Engineer: The target is a BTB domain-containing protein from Pentapetalae: MTLEDSLRSLSLDYLNLLINGQAFSDVTFSVEGRLVHAHRCILAARSLFFRKFFCGPDPPSGLDPSGSRINTAGSPGSRSNVIPVNSVGYEVFLLLLQFLYSGQVSIVPQKHEPRPNCGDRSCWHTHCTSAVDLALDTLAAARYFGVEQLAMLTQKQLASMVEKVSNYEDVMKVLIASRRQGMDQLWTTCSHLVAKSGLPQEVLAKHLPTDVVAKIEELRLKSSIARRSLMHHHHLHDLTSAPDLEGQKIRRMKRALDSSDVELVKLMVMGEGLNLDEALAFTLCCREL

The starting design is an 84-residue minibinder: GITSRDELEAYLLRLKALVLVSMALGVPPEEFERRARLYFRIYLGLRKIHRADYGDDDEEEEAEARRTFERYLREHEAYIRAQQ

A model of the two together, with the target as the first chain:
């Protein structure tokens, strides 16, 4: 680490010390019953959401779960300048502030506090259920507050975490989030992991939306046919393929399916020695060609 | 993703392939029914997504798909029984 890097790091540490400190603070939030002191100028400089929130026509009185400002004019007895935050949890809100203040954040659960989804006090929370849950909550908060760089960092961390988790329920949670948020790379990683998992379709149907189960089934079928083709090529790797022999098989299978000719389907499937899933993948591949 | 009408039709073809392959391999009726019911449930879910995305709802098309699914159950059972 260069001297310039050390001095920059120290400067960022000083900015981090302002977080939740009363020194020069001009706004206070209440998050899960806990006070968080902050500085409007820093929030507004780094977040268009907060810029609009503080510069709006009415004084801010709170944040509801939908992201709308709570209007003080409609809240009898509300006279505090403490702004309730109901859209995110306390730990996530502090991570958001750390990013807004310094541009640096560590999306890792506090090691000294047990969490509901991880009871192991010696856990480093790098890829356990608590770490996944925190990263998912941080991603949602980044999207809610319009902090795209934090959303990108969190997506990258989630991608790394899912490769290391031992619990497929966590992978499935990330898979659902990736679809909802349009994160194509994370979707691809998680869907392939679930497809390779060997989990029964009934288990997948219990945990995943129907459209996601359909995509996992598609991936498993394509993987079965790809594995079959690789095994075939490995055995005959010096052979130049005949010009239209595979095309003839494909056309014959297509006709068998179109005419519902069970005996022809049987002949073609048993000729390749396929099990049910492999045979289904083969017939669907032939149908698509 | 977006569920198109082509994807709905493709999924019905998967159900047809399932019945034909299951007949060809002699899959027992209870195992075929379990898989076929899952495929049909997925098809119905995809229809709901398509309706939400495009605002199109064709009750007759769904009713025809249900009749086809029920016909496949009967045809598979009859075929397997005839092979005994």
């Amino acid at each position: 680490m260069t001297l310039e890097d050390s001095l920059r790091s120290l400067s960022l540490d000083y900015l981090n010390l302002l977080i939740n400190g009363q020194a020069f603070s001009d706004v206070t939030f209440s998050v899960e019953g806990r006070l968080v002191h902050a500085h409007r100028c820093i929030l507004a400089a780094r977040s268009l959401f907060f810029r609009k929130f503080f510069c709006g026509p009415d004084p801010p009185s709170g944040l509801d779960p939908s992201g709308s400002r709570i209007n003080t004019a409609g809240s009898p007895g509300s006279r505090s300048n403490v702004i309730p935050v109901n859209s995110v949890g306390y730990e996530v809100f502090l991570l958001l502030l750390q990013f807004l203040y310094s541009g640096q954040v560590s999306i890792v659960p506090q090691k000294h506090e047990p969490r509901p989804n991880c009871g192991d006090r010696s856990c480093w929370h790098t890829h356990c259920t608590s770490a996944v849950d925190l990263a998912l909550d941080t991603l949602a908060a980044a999207r809610y507050f319009g902090v795209e760089q934090l959303a990108m960092l969190t997506q990258k961390q989630l991608a790394s975490m899912v490769e290391k988790v031992s619990n497929y329920e966590d992978v499935m949670k990330v898979l659902i989030a990736s679809r909802r948020q349009g994160m194509d790379q994370l979707w691809t990683t998680c869907s392939h992991l679930v497809a390779k998992s060997g989990l029964p379709q009934e288990v997948l149907a219990k945990h995943l939306p129907t459209d996601v189960v359909a995509k996992i089934e598609e991936l498993r079928l394509k993987s079965s046919i790809a594995r079959r083709s690789l095994m075939h090529h490995h055995h005959l790797h010096d052979l130049t393929s005949a010009p239209d022999l595979e095309g003839q098989k494909i056309r014959r299978m297509k006709r068998a399916l179109d005419s519902s000719d069970v005996e022809l389907v049987k002949l073609m499937v048993m000729g390749e020695g396929l099990n049910l899933d492999e045979a289904l993948a083969f017939t669907l591949c032939c149908r698509e060609l | 993703g977006i569920t198109s009408r082509d994807e709905l039709e493709a999924y019905l073809l998967r159900l047809k392939a399932l019945v034909l392959v299951s007949m060809a391999l002699g899959v027992p009726p209870e195992e075929f029914e379990r898989r076929a019911r899952l495929y049909f449930r997925i098809y119905l879910g995809l229809r709901k997504i398509h309706r939400a995305d495009y605002g199109d709802d064709d009750e007759e098309e769904e009713a025809e798909a249900r009749r086809t699914f029920e016909r496949y159950l009967r045809e598979h059972e009859a075929y397997i029984r005839a092979q005994q």

Where do they meet?

Analyst: On a mostly helical target surface, whose residues are all numbered above 200. The binder's first helix lays Ala17, Leu18, Leu20, Val21, Ala24 and Leu25 along a hydrophobic patch that includes target Leu257, Val265, Val269, Leu276, Leu280 and Leu284. Its second helix meets a more polar area around target Glu202, Thr210 and Glu217. All structures and outcomes here are computed, not measured.

Engineer: Is leucine in place of both Met23 and Ile42 a gain, a loss or neutral?

Analyst: A large predicted loss. In the starting design, our first reference, Met23 rests against target Val262 and Ile42 against Thr210. The mutant cannot be placed reliably. Leucine keeps both positions hydrophobic, so shape may matter at one or both.

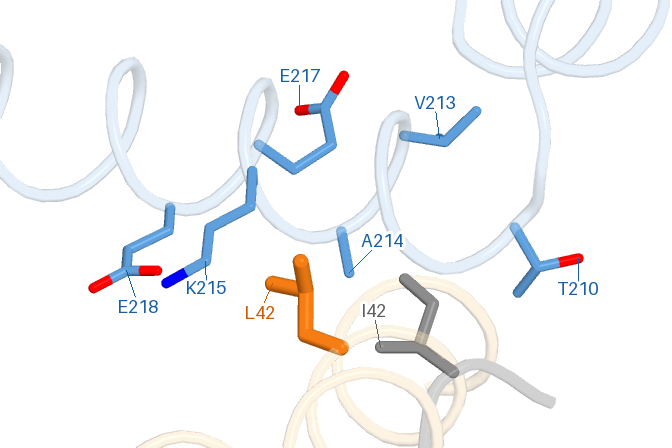
Leucine in place of Ile42 near target Thr210, Val213 and Ala214, with the old side chain gray, the new one orange and target residues blue. Dashes in these pictures mark polar contacts in a single prediction; the discussion ignores those that don't recur across predictions.

Engineer: Would glutamate in place of Arg14, with proline in place of Arg35, bind better or worse?

Analyst: Far worse than the reference, by prediction, with no dependable binding mode. Arg14 normally lies against target Leu284, while Arg35 touches Leu276 and pairs with Asp277. Proline cannot form that salt bridge and may distort the second helix, and glutamate could be repelled by nearby target acids.

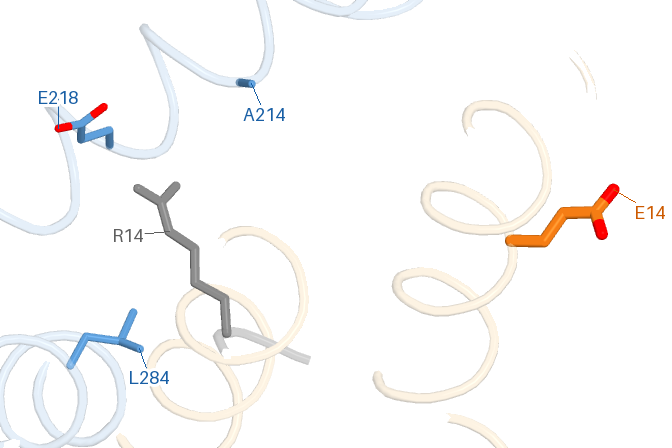
Glutamate in place of Arg14, overlaid on the reference pose beside target Ala214, Glu218 and Leu284.

Engineer: If we put phenylalanine in place of Ala24 and tyrosine in place of Leu25, do we lose affinity?

Analyst: Yes, predicted affinity falls sharply. Ala24 fits against target Val265 and Lys266, and Leu25 against Val269 and Leu276. No convincing complex emerges, perhaps because two aromatic rings crowd this closely fitted end of the first helix.

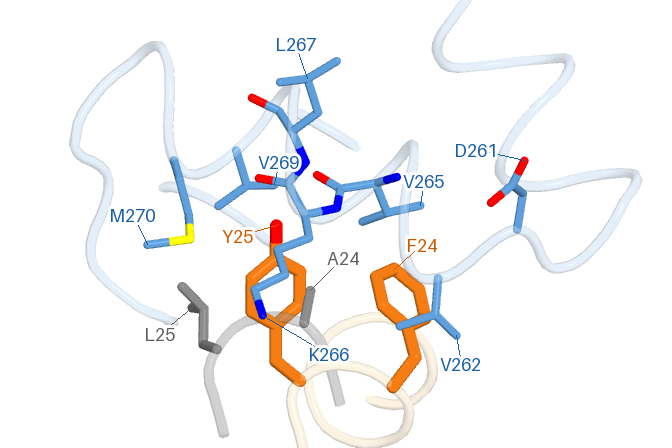
Phenylalanine in place of Ala24 and tyrosine in place of Leu25, overlaid on the reference pose near target Val265, Lys266 and Val269.

Engineer: Which way does binding move with tyrosine in place of Leu13 and methionine in place of Leu20?

Analyst: Upward: modelled binding improves greatly, and this becomes the reference. Tyr13 keeps the contact with target Arg287 and adds Leu257. Met20 extends beyond Leu257 and Ser260 to Asp261 and Val262. Elsewhere, binder Asp6 gains a salt bridge to Arg287, and Lys16 a hydrogen bond to Ser260. Either longer side chain could be filling spare room.

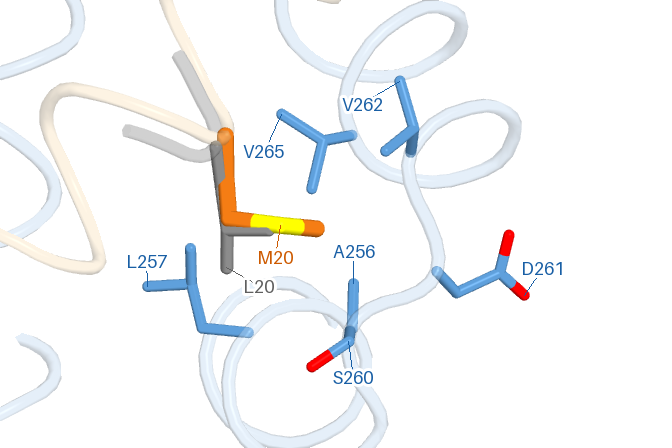
Methionine in place of Leu20, beside target Leu257, Ser260, Asp261 and Val262.

Engineer: Would glutamine in place of Glu7, with histidine in place of Leu18, bind less well?

Analyst: Yes, less well in the prediction. Neither Glu7 in this reference nor Gln7 has a stable partner. His18 still meets target Leu280, but a polar ring probably suits it less than leucine does. The Asp6 salt bridge disappears, as does binder Tyr39's hydrogen bond to Glu217.

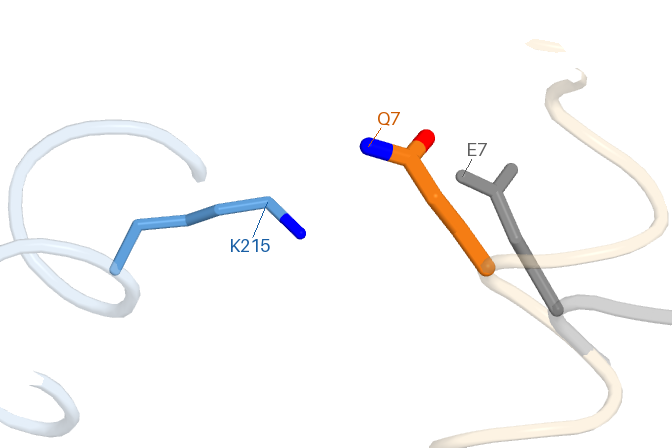
Glutamine in place of Glu7, shown with target Lys215.

Engineer: Does leucine in place of Glu31, with phenylalanine in place of Leu46, compromise recognition?

Analyst: Yes, predicted recognition suffers badly, and the binder's placement becomes uncertain. Glu31 has no lasting target contact, whereas Leu46 sits against Thr210 and Asp211. The ring may be too bulky there, though losing a charge from the second helix could also matter.

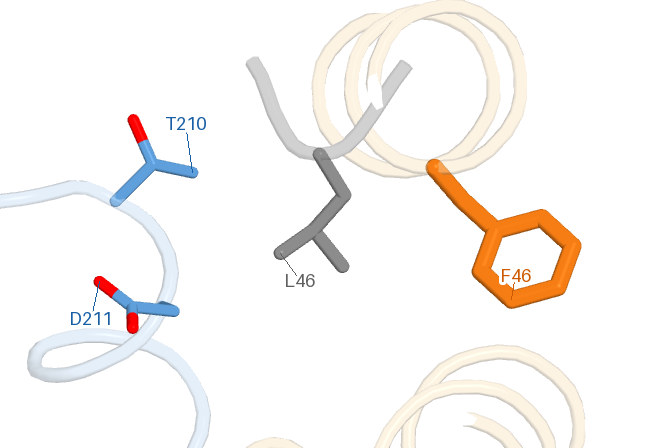
Phenylalanine in place of Leu46, overlaid on the reference pose by target Thr210 and Asp211.

Engineer: How would you label leucine in place of Met20 with lysine in place of Leu25: gain, loss or neutral?

Analyst: A large computed loss. Leu20 gives up target Asp261 and Val262. Lys25 keeps Val269 and hydrogen-bonds to the Leu274 backbone, but leaves Leu276. That bond may be poor compensation for bringing a charge onto a hydrophobic patch.

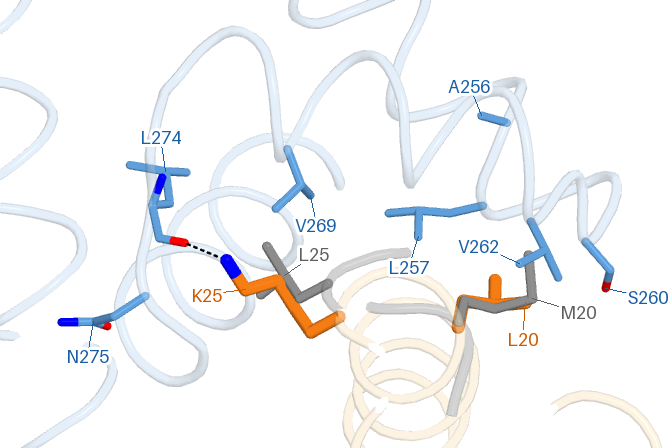
Leucine in place of Met20 and lysine in place of Leu25, with target Leu257, Ser260, Val269 and Leu274.

Engineer: Is binding better or worse with valine in place of Ala10 and glycine in place of Ala24?

Analyst: It is predicted to be far worse, with no trustworthy arrangement of the two chains. Ala10 only brushes target Arg287, while Ala24 nestles against Val265 and Lys266. Glycine removes the methyl group that fits there, and both new residues favor helices less than alanine, so the first helix may also be less stable.

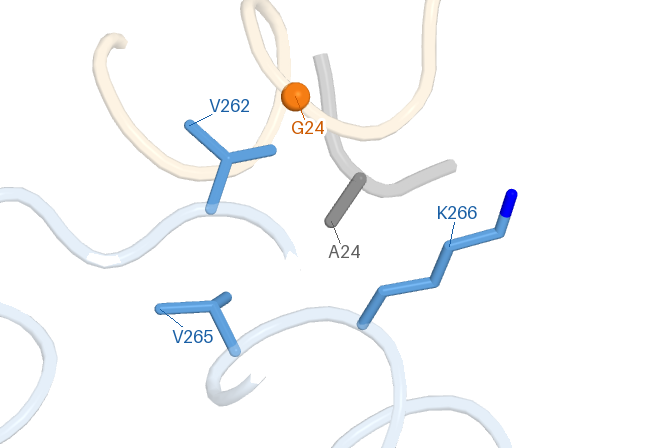
Glycine in place of Ala24, overlaid on the reference pose near target Val262, Val265 and Lys266.

Engineer: Do we lose affinity with tryptophan in place of Ala24 and serine in place of Ile42?

Analyst: Yes, computed affinity drops steeply. Trp24 adds target Val262 and Val269 to alanine's contacts, but the binder shifts, and its Tyr13 and Lys16 lose their hold on Leu257. The large ring plausibly pushes the first helix out of position. Ser42, with little surface to bury, leaves Thr210 and only grazes Gln201.

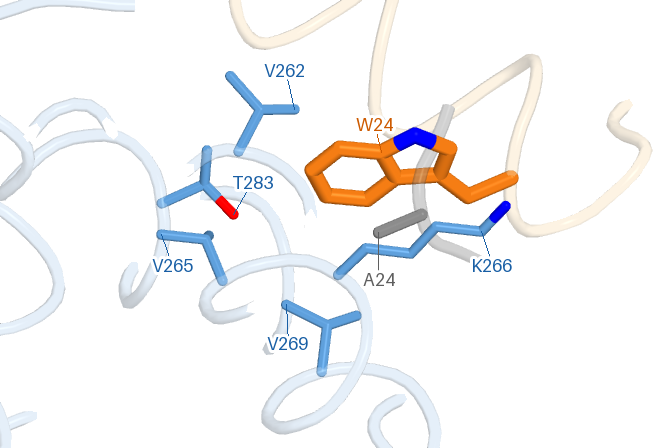
Tryptophan in place of Ala24, among target Val262, Val265, Lys266 and Val269.

Engineer: In which direction, if any, does binding change with isoleucine in place of Arg14 and methionine in place of Val27?

Analyst: Downward: modelled binding deteriorates greatly. Ile14 retains the contact with target Leu284, and Met27, in the loop, meets Leu276 more fully than valine does. However, binder Arg35 loses its salt bridge to Asp277. Removing a positive charge near target Glu217 and Glu218 may also be costly.

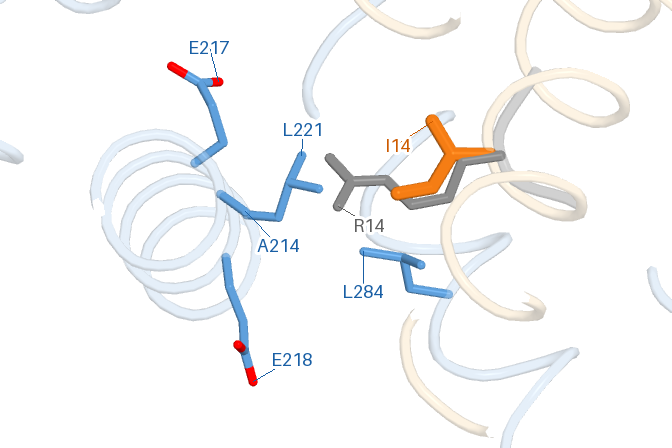
Isoleucine in place of Arg14, with target Glu217, Glu218, Leu221 and Leu284.

Engineer: Would a mutant with serine in place of Leu25 and glutamine in place of Arg35 bind less well?

Analyst: Yes, it is expected to bind much less well. Ser25 loses both target Val269 and Leu276. Gln35 merely skims Leu276, where this reference's arginine forms salt bridges with Glu217 and Asp277. A hydrophobic contact and charge pairing vanish together, and either loss could dominate.

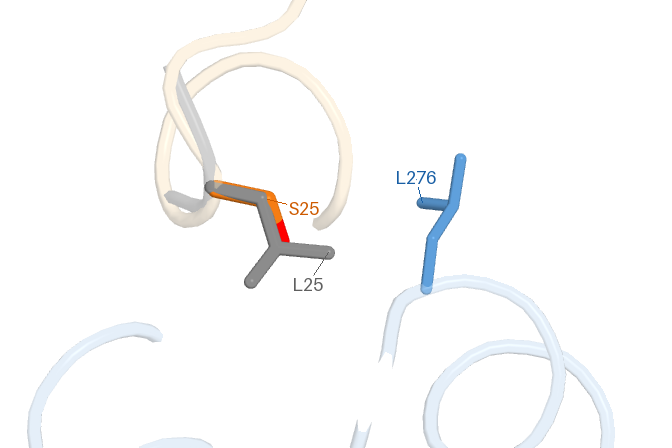
Serine in place of Leu25 near target Leu276, with the reference binder overlaid on the mutant's pose.

Engineer: Is recognition compromised by tyrosine in place of Leu25 and valine in place of Arg41?

Analyst: Yes, severely in the prediction, which finds no reliable fit. Arg41 has no regular partner on the target, so suspicion falls on tyrosine crowding leucine's spot between Val269 and Leu276. Valine might also weaken the second helix.

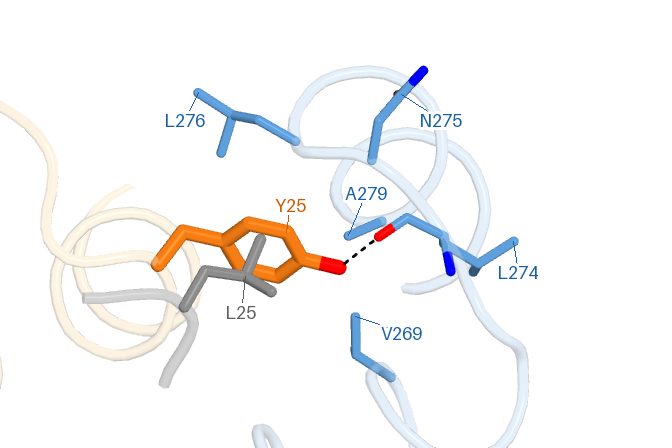
Tyrosine in place of Leu25, shown with target Val269, Leu274 and Leu276.

Engineer: Is leucine in place of Met20, with alanine in place of Lys48, a gain, a loss or neutral?

Analyst: Neutral for predicted binding, so the reference stays. Leu20 again gives up target Asp261 and Val262, while binder Lys16 gains a hydrogen bond to the Asp258 backbone. Position 48 engages the target in neither form. Methionine's extra reach therefore looks dispensable, which points to Tyr13 for the earlier gain and to Lys25 for the loss when it accompanies Leu20.

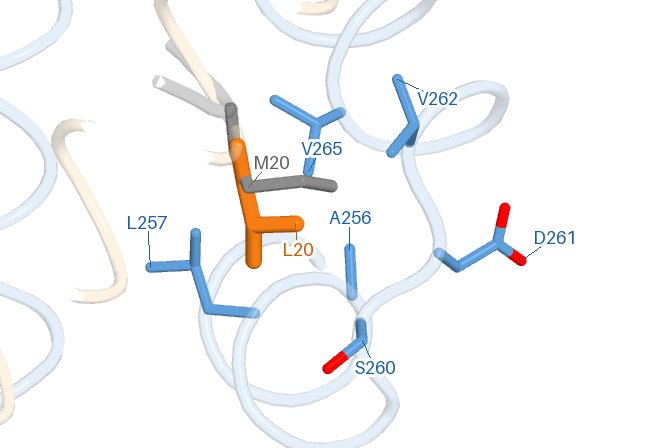
Leucine in place of Met20, beside target Leu257, Ser260, Asp261 and Val262.

Engineer: Would arginine in place of Glu7, with phenylalanine in place of Tyr13, bind better or worse?

Analyst: Better, by prediction, and both substitutions are carried forward. Where Glu7 has no steady partner, Arg7 pairs with target Glu218 and lies along Leu221, Lys222 and Ile225, despite the lysine's like charge. Phe13 keeps Leu257 and Arg287 and adds Cys286, so the hydroxyl seems unnecessary. Binder Arg35 gains a salt bridge to Glu202, while Asp6 loses its own to Arg287.

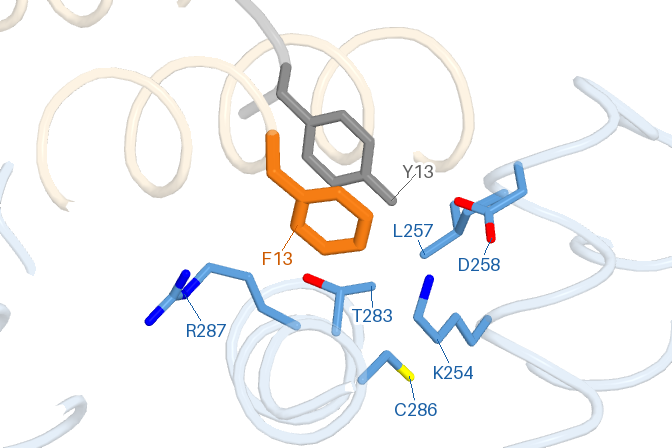
Phenylalanine in place of Tyr13, with target Leu257, Cys286 and Arg287.

Engineer: If we put valine in place of Arg7 and leucine in place of Met20, do we lose affinity?

Analyst: No, we gain predicted affinity, and this mutant becomes the reference. Val7 gives up the salt bridge but rests on target Glu218, Leu221 and Lys222, and binder Ile2 settles against Ile225 and Ala226. Leu20 draws back to Leu257 and Ser260. Since that substitution looks neutral alongside Ala48, valine is the likelier cause, perhaps by keeping nonpolar contact without repelling Lys222.

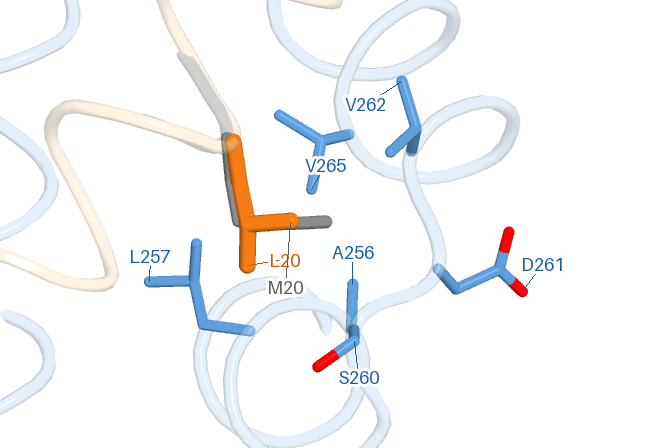
Leucine in place of Met20, near target Ala256, Leu257, Ser260 and Val262.

Engineer: Which way does binding go with glutamate in place of Leu38 and tryptophan in place of Tyr79?

Analyst: Downward: computed binding weakens. Leu38 lies against target Glu202 and Ala205; Glu38 keeps the alanine contact but sets one negative charge beside another. In the third helix, Trp79 touches Val262 and Glu263 but lacks tyrosine's hydrogen bond to the latter. Either change could account for the decline.

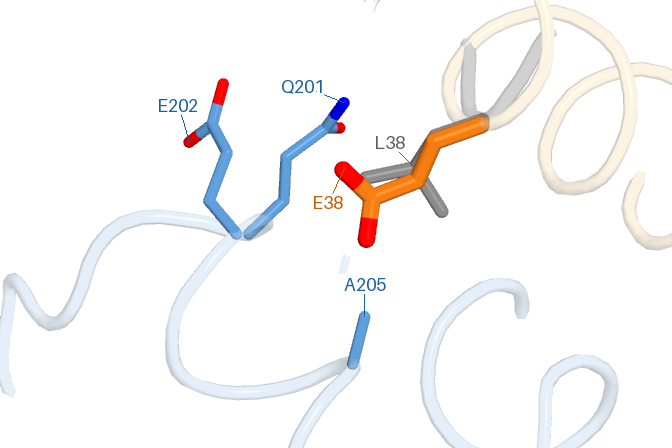
Glutamate in place of Leu38, beside target Gln201, Glu202 and Ala205.

Engineer: Which design ranks highest overall?

Analyst: The one with valine in place of the starting Glu7 and phenylalanine in place of Leu13, with position 20 back at leucine. It is predicted to bind far better than the start, through a confidently modelled interface. Its sequence is: GITSRDVLEAYLFRLKALVLVSMALGVPPEEFERRARLYFRIYLGLRKIHRADYGDDDEEEEAEARRTFERYLREHEAYIRAQQ

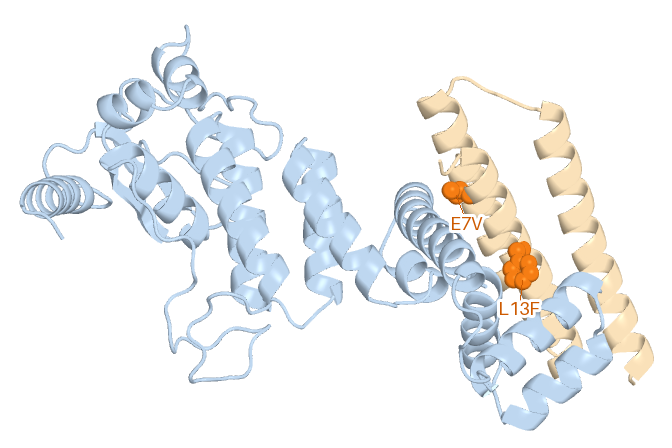
The whole final complex, with the target pale blue, the binder pale orange, and the changed side chains, Val7 and Phe13, as orange spheres.

Engineer: So what does this target want from a binder?

Analyst: The predictions favor a first helix with a closely fitted hydrophobic face. That means a compact nonpolar residue at 7 against target Leu221, an aromatic ring at 13 between Leu257 and Arg287, leucine at 18 on Leu280, alanine at 24 against Val265, and leucine at 25 between Val269 and Leu276. Position 20 accepts leucine or methionine.

Around that face, they favor keeping binder Arg14 and Arg35 to pair with target Glu217, Glu202 and Asp277, Lys16 and Tyr79 for hydrogen bonds, and Met23, Leu38, Ile42 and Leu46 for nonpolar contact.

They disfavor glycine or large rings at 24, lysine, serine or tyrosine at 25, replacing either of those arginines, and an acid at 38 beside target Glu202. Because the substitutions come in pairs, each single-position preference remains an inference.